Designing a minibinder for a pyruvate kinase C-terminal domain-containing protein

This mostly helical site mixes nonpolar side chains with hydroxyls, amides and charges. The chemical problem is to shield the greasy parts from water without leaving polar groups buried and unpaired. All structures here are models, and every outcome reflects a computed assessment of the interface, not a measured affinity.

The target, a pyruvate kinase C-terminal domain-containing protein or one domain of it: MAPSARRWRLHHHQRQEETMADTEVRTVYYDTPGKQHTSRTLALAKQRADDLGISTVRVATTPGATGVIATTQFVDQQVIVITHAAGFREPNSQELTAENREAIEAAGGRILTCQHALGGISRAVREKWGTYAIDEFVAQTLRIFGEGTKVCVEIALMAADAGLVSVGEPCLAIAGTGRGADTAVVLTPVNVKSFFDLRVHEVLAKPRLA

The starting 77-residue minibinder: DSEMEERIEEVEEEVEELEEAVENGSASPEELEERVQKLFESLYELYAETDDDEKEEVVEQLMIELVYIRQEIKEMQ

This is the structural model for those sequences.
Amino acid sequence: MAPSARRWRLHHHQRQEETMADTEVRTVYYDTPGKQHTSRTLALAKQRADDLGISTVRVATTPGATGVIATTQFVDQQVIVITHAAGFREPNSQELTAENREAIEAAGGRILTCQHALGGISRAVREKWGTYAIDEFVAQTLRIFGEGTKVCVEIALMAADAGLVSVGEPCLAIAGTGRGADTAVVLTPVNVKSFFDLRVHEVLAKPRLA
Amino acid sequence: DSEMEERIEEVEEEVEELEEAVENGSASPEELEERVQKLFESLYELYAETDDDEKEEVVEQLMIELVYIRQEIKEMQ
């Protein structure tokens, strides 16, 4: 049976396909990486989330200040704050302070602390035997676009596999080279097993040369 | 440098004044929320500009205080 007119209209109701005609979006390329860009990066991401109707934001944080800033600024979005895995620096340690954890949660943010999607056991293999495994190779490939870009992809995978967000809908991912934020992207997250279906749609900010 | 210290001290004073206003009920929740938002924006800029660990820690502590002040304001309805 030929498709009905109602099915044809439903297919054309997918505004995403009709709005995928050329899109022009300004990207900010910073001269240097670093935390000095945190406020601007978050403001660019906030503006774009509002423009696109994006309801979720993922933010990497190390001691927690970027997480506090994000949760206080993204008042209309669900903010997932991703820390380093426990034991990343030293056994049984976590760089996120208790004060920042409490403030993030008080502001309505959710915190994820878990094994890194692109560096778990493969990091141990590299450190013990000096050889790279596949997920570290993937991480290094993403670093061609900057450390923050690799972290943005990584935290999106982690939040999806933790069941904290739905896959298949665009979100903001925000990260930096060290402390703070200097990178923001719009992406559609996936579960790790479907890694190659992940799409980075837009780069809002990143360091130009690093 | 001394300009940044003065800006941080000014924000500290404004946070203290805001906290007192919340306790006294001397302003509407809407006015208090506007003051909170302006102070957050000032602290976001200070966080980005400081490269001194001690000043950065003070700025972070002030942001944490504002988170709790904002919660108190929301409870006032």

Changes are always in the binder. Each variant is made from, and compared with, the best design so far, initially the starting design.

1. Q: What does Y47V do in helix 2? A: Predicted binding is much weaker. Y47 lies against target K35, T38, A65 and I69 and makes a backbone hydrogen bond to K35. With valine, the model cannot place the binder reliably, probably because a short, branched side chain cannot span that surface. Y47 stays.

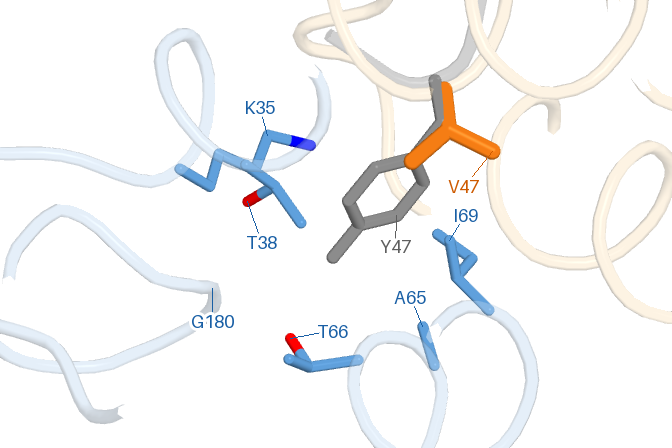
Y47V near target K35, T38, A65 and I69, with the old side chain gray, the new one orange and target residues blue. Here and below, any dashes link polar atoms that lie close in one sampled model; the discussion ignores those that don't recur across predictions.

2. Q: How does F40L/E45N/E60I fare? A: Computed binding goes up. In helix 2, L40 meets target T72 as phenylalanine did, while position 45 has no lasting contact before or after. In helix 3, I60 keeps target A65 and adds I69, plausibly suiting these nonpolar neighbors better than a carboxylate. Binder Y44 gains target S39, while Y47 loses target T38 and V67 loses target A106. This variant cannot apportion the credit, and all three changes are carried forward.

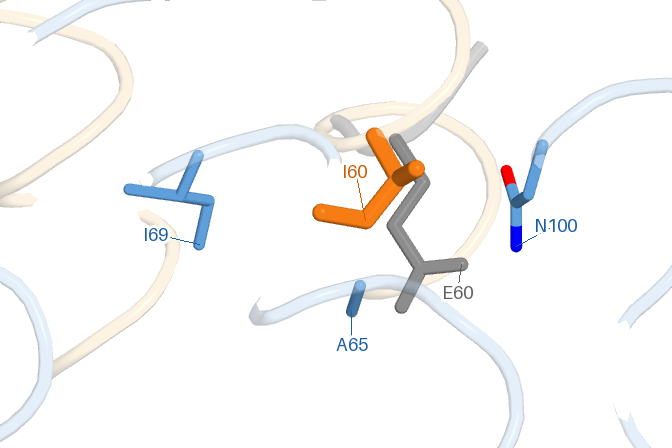
E60I beside target A65, I69 and N100.

3. Q: What happens with the reversal L40F? A: Predicted binding is far weaker, so L40 stays. Both side chains rest on target T72, and the contacts do not explain the gap. Leucine may fit there more easily than a rigid ring, and probably contributed to the previous gain.

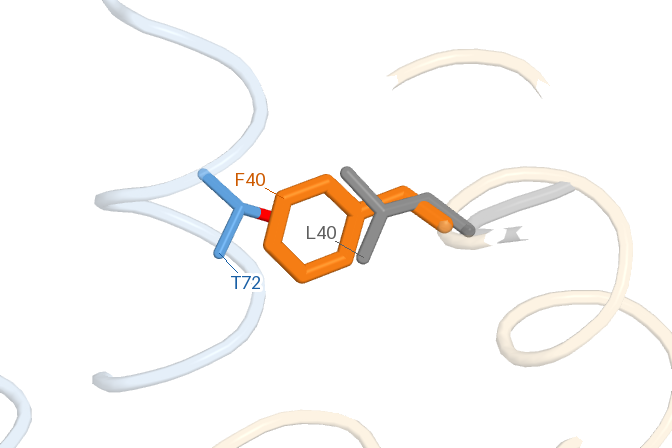
L40F next to target T72.

4. Q: What is the effect of L40N/Q61A/Y68K? A: It is computed to be strongly unfavorable. N40 loses target T72. In helix 3, A61 gives up a faint contact with target E99, K68 leaves target A106, and I60 slips off target I69. Lost nonpolar coverage is a likely cause, though no single change can be blamed.

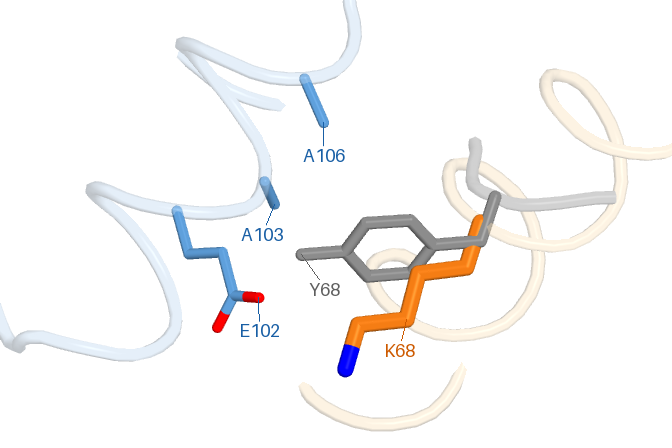
Y68K near target E102, A103 and A106.

5. Q: What does A48D do in helix 2? A: Computed binding is about level. Alanine touches only target Q36; aspartate adds T38 and S39, hydrogen bonding to the serine's side chain and backbone. Binder Y47 also regains target T38. The cost of stripping water from a carboxylate may cancel these gains, and A48 stays.

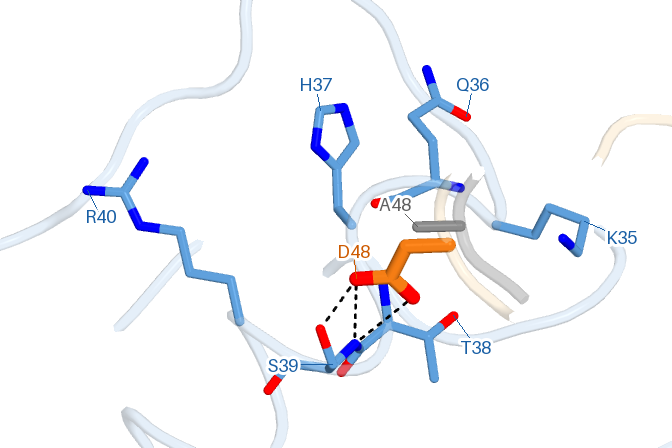
A48D beside target Q36, T38 and S39.

6. Q: How does M63F fare in helix 3? A: Predicted binding is stronger, and F63 is carried forward. Both residues lie against target I69. Binder Y47 recovers target T38, while I60 loses I69. A flat, rigid ring may cover the isoleucine better than flexible methionine does.

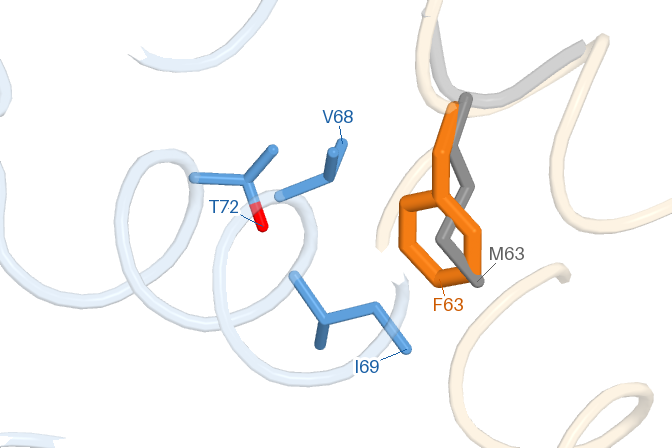
M63F near target V68, I69 and T72.

7. Q: What follows from Q71L, late in helix 3? A: Predicted binding is essentially unchanged. Glutamine only grazes target A106, whereas leucine settles against it, and binder D53 gains a salt bridge to target R179. These contacts may be too exposed to add much, and Q71 stays.

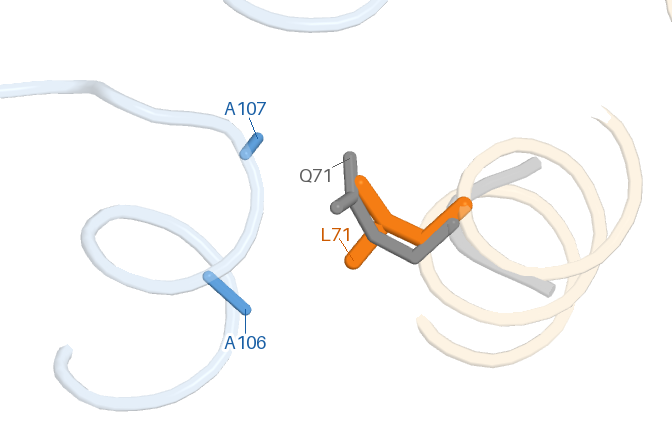
Q71L beside target A106 and A107.

8. Q: What about L40F/E57D/F63L? A: Computed binding goes down sharply. F40 still meets target T72 and L63 still meets target I69, while D57 in helix 3 withdraws from the like charge of target E99. The contacts reveal little, but L40F caused a large drop alone and could account for this one.

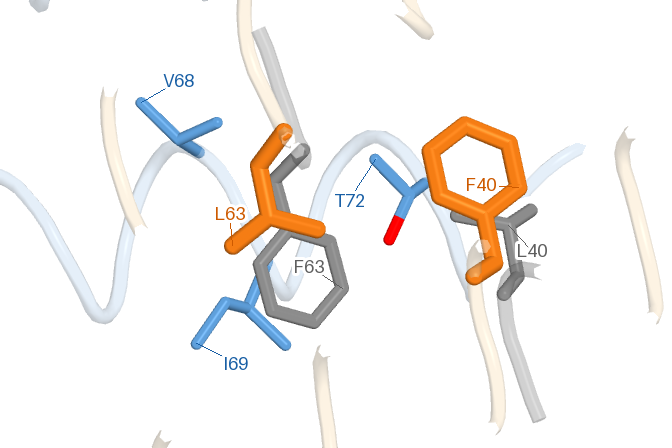
F63L and L40F near target V68, I69 and T72.

9. Q: How does A48K/R70K/Q71S compare? A: It is expected to hurt binding. K48 keeps target Q36, and S71 loses a marginal contact with target A106. In helix 3, R70 hydrogen bonds to the backbone of target T72, whereas K70 merely brushes target V75. Losing that bond is a plausible cause, though it is not isolated here.

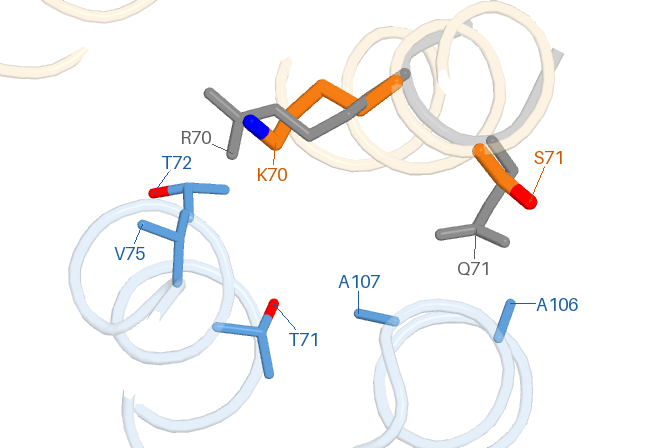
R70K and Q71S near target T72, V75 and A106.

10. Q: What does I64F/V67Y/Q71Y do to helix 3? A: Predicted binding is much weaker. F64 keeps target A103 but trades E99 for A106, Y67 reaches beyond target A107 to T72 and V75, and Y71 finds no stable partner. The binder shifts: despite new contacts elsewhere, L40 loses target T72, and Y44 loses both its hydrogen bond to T72 and its contact with target Q73. The added rings may together be too bulky for the original fit.

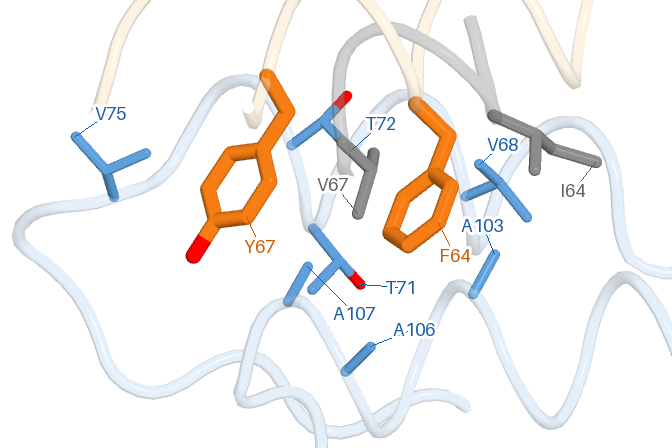
V67Y and I64F near target T72, V75, A103, A106 and A107.

11. Q: What results from Y44R/F63L/Q71E? A: The combination is computed to be unfavorable. In helix 2, R44 keeps target I69 and Q73, loses S39, and adds hydrogen bonds to Q73 and the T72 backbone. L63 stays on target I69, and E71 rests on target A106. Binder N45 gains a bond to target S39, and R70 switches from the backbone of target T72 to that of T71. The new polar contacts may not repay the removal of two rings from I69.

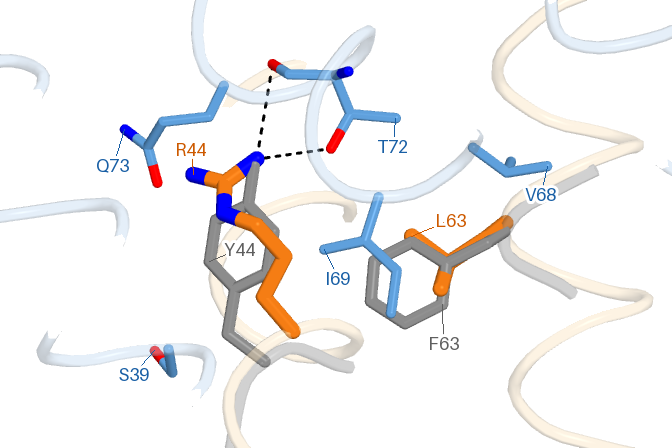
Y44R and F63L near target S39, I69, T72 and Q73.

12. Q: What does Y68F do in helix 3? A: Computed binding holds roughly steady. Tyrosine touches target A106, and phenylalanine touches E102 and A103 as well. The hydroxyl seems dispensable, but the wider contact brings no clear gain, so Y68 stays.

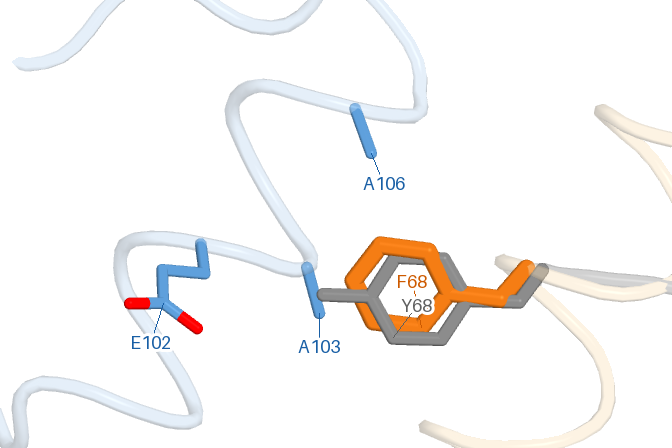
Y68F beside target E102, A103 and A106.

13. Q: How does R70Y fare? A: Predicted binding is weaker. The hydrogen bond to the backbone of target T72 disappears, and tyrosine finds no lasting replacement. Arginine's long reach and guanidinium donors probably suit this backbone site, which also fits the earlier lysine variant.

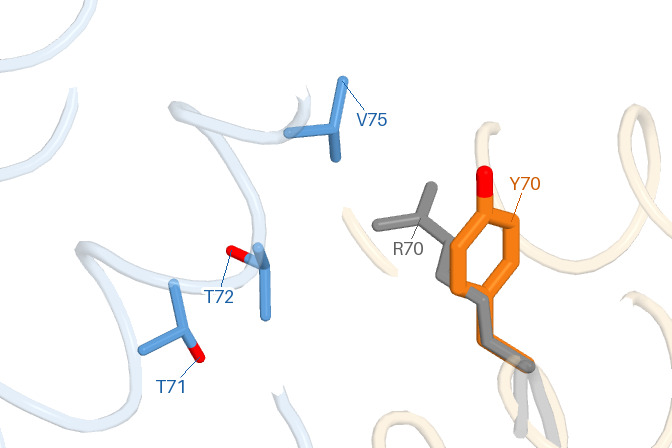
R70Y near target T71, T72 and V75.

14. Q: What is the result of L40R/Y47I/T50N? A: It is expected to hurt binding greatly. Beforehand, L40 meets target T72, Y47 covers target K35, T38 and I69, and loop residue T50 skims K35. Afterward, no dependable binding arrangement emerges. The result echoes Y47V, but a charge at position 40 or the loop change could also contribute.

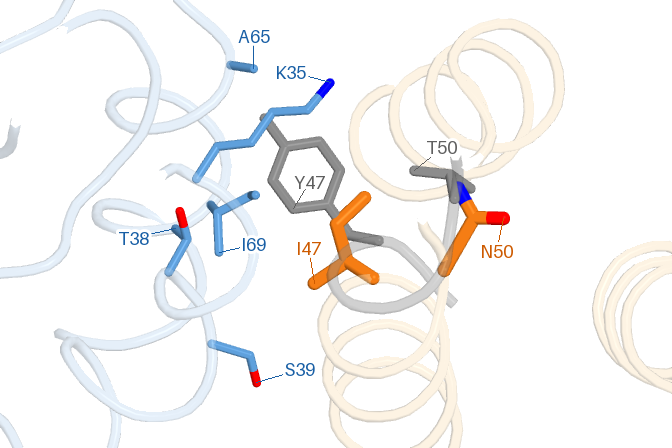
Y47I and T50N near target K35, T38, A65 and I69.

15. Q: How does A48E/D53N/I64L compare? A: Computed binding goes down a long way. E48 keeps target Q36 and adds a hydrogen bond to the S39 backbone. N53, like aspartate, hardly reaches target R179, and L64 keeps target A103 but swaps E99 for E102. Binder F63, V67 and Y68 gain contacts, while Y44 loses target S39 and E56 no longer lies against target K35. This rearrangement may be costly, but the responsible change is unclear.

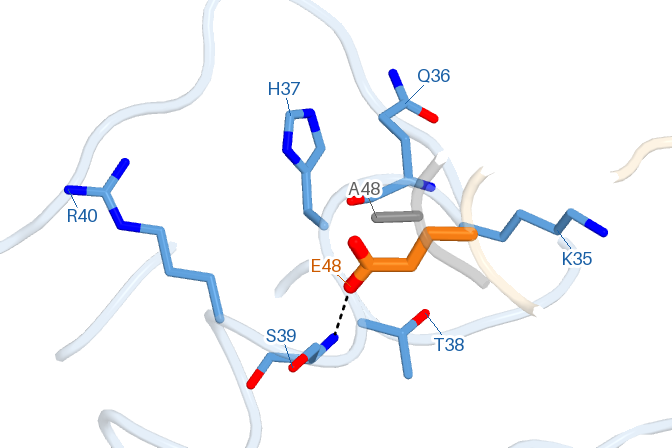
A48E beside target Q36, T38 and S39.

16. Q: What does E57D do alone? A: It is computed to be about neutral. The shorter side chain no longer approaches target E99, so that like-charge pairing apparently costs little. E57 stays, and suspicion in variant 8 falls on the other changes.

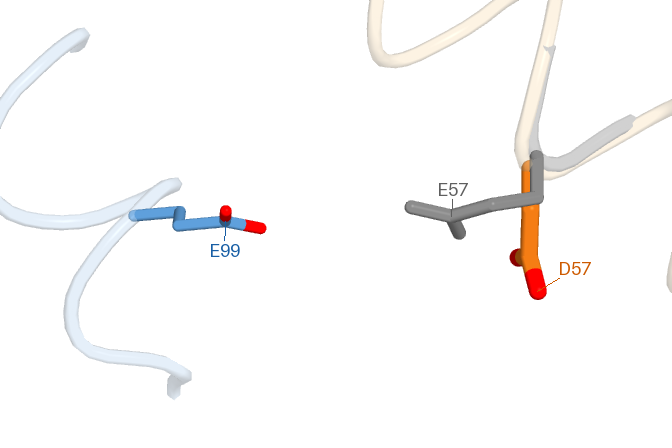
E57D near target E99.

17. Q: What about L40F/A48S/E57T? A: Predicted binding is weaker. F40 remains on target T72, S48 replaces packing on target Q36 with a hydrogen bond to its backbone, and T57 stays clear of target E99. Binder R70 loses its bond to the T72 backbone. L40F is again a likely contributor, although this drop is smaller than when it was tried alone.

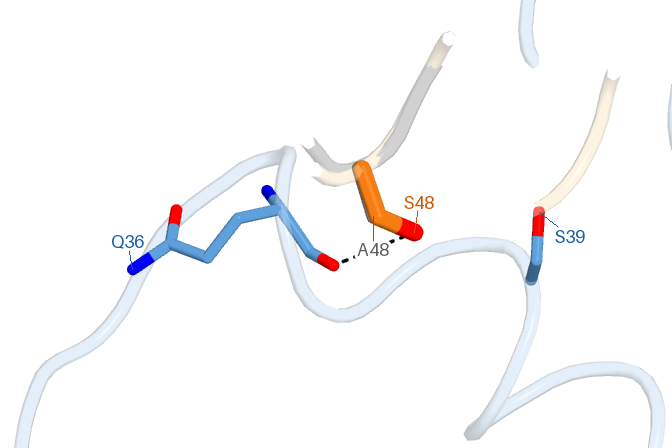
A48S beside target Q36 and S39.

The best design overall is variant 6, carrying F40L/E45N/E60I/M63F. Its interface is modelled with confidence, and its predicted binding is much stronger than the starting design's.

Its sequence: DSEMEERIEEVEEEVEELEEAVENGSASPEELEERVQKLLESLYNLYAETDDDEKEEVVIQLFIELVYIRQEIKEMQ

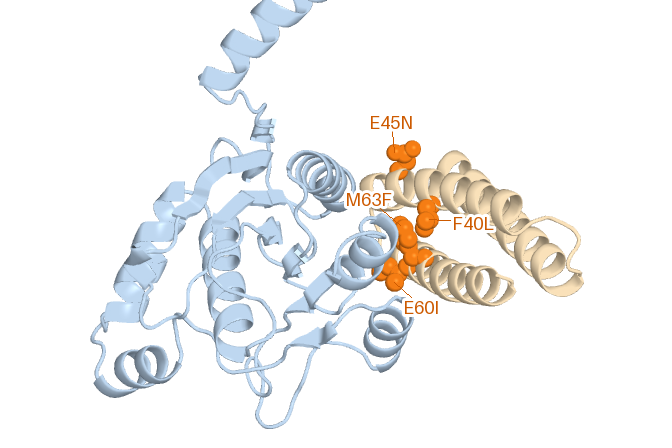
The whole final complex, with the target pale blue, the binder pale orange and side chains that differ from the start as orange spheres.

What does this target want? The predictions favor a nonpolar and aromatic center around target I69 and T72. At binder position 40 they prefer leucine to phenylalanine, and at 63 phenylalanine to methionine. They favor keeping Y47 across target K35, T38 and I69, and R70 for its hydrogen bond to the T72 backbone. Y44 on target I69, T72 and Q73, I60 on A65, and I64 and V67 on A103 and A107 complete the packing, though these positions were only changed in combinations. Binder E56 forms salt bridges with target K35 and R179 but was never varied.

Binder positions 48, 57, 68 and 71 each tolerate the single change tried, without predicted gain. The predictions argue against short, branched residues at 47 and against crowding 64, 67 and 71 with rings together, and less directly against polar residues at 40. Extra hydrogen bonds alone do not ensure stronger computed binding.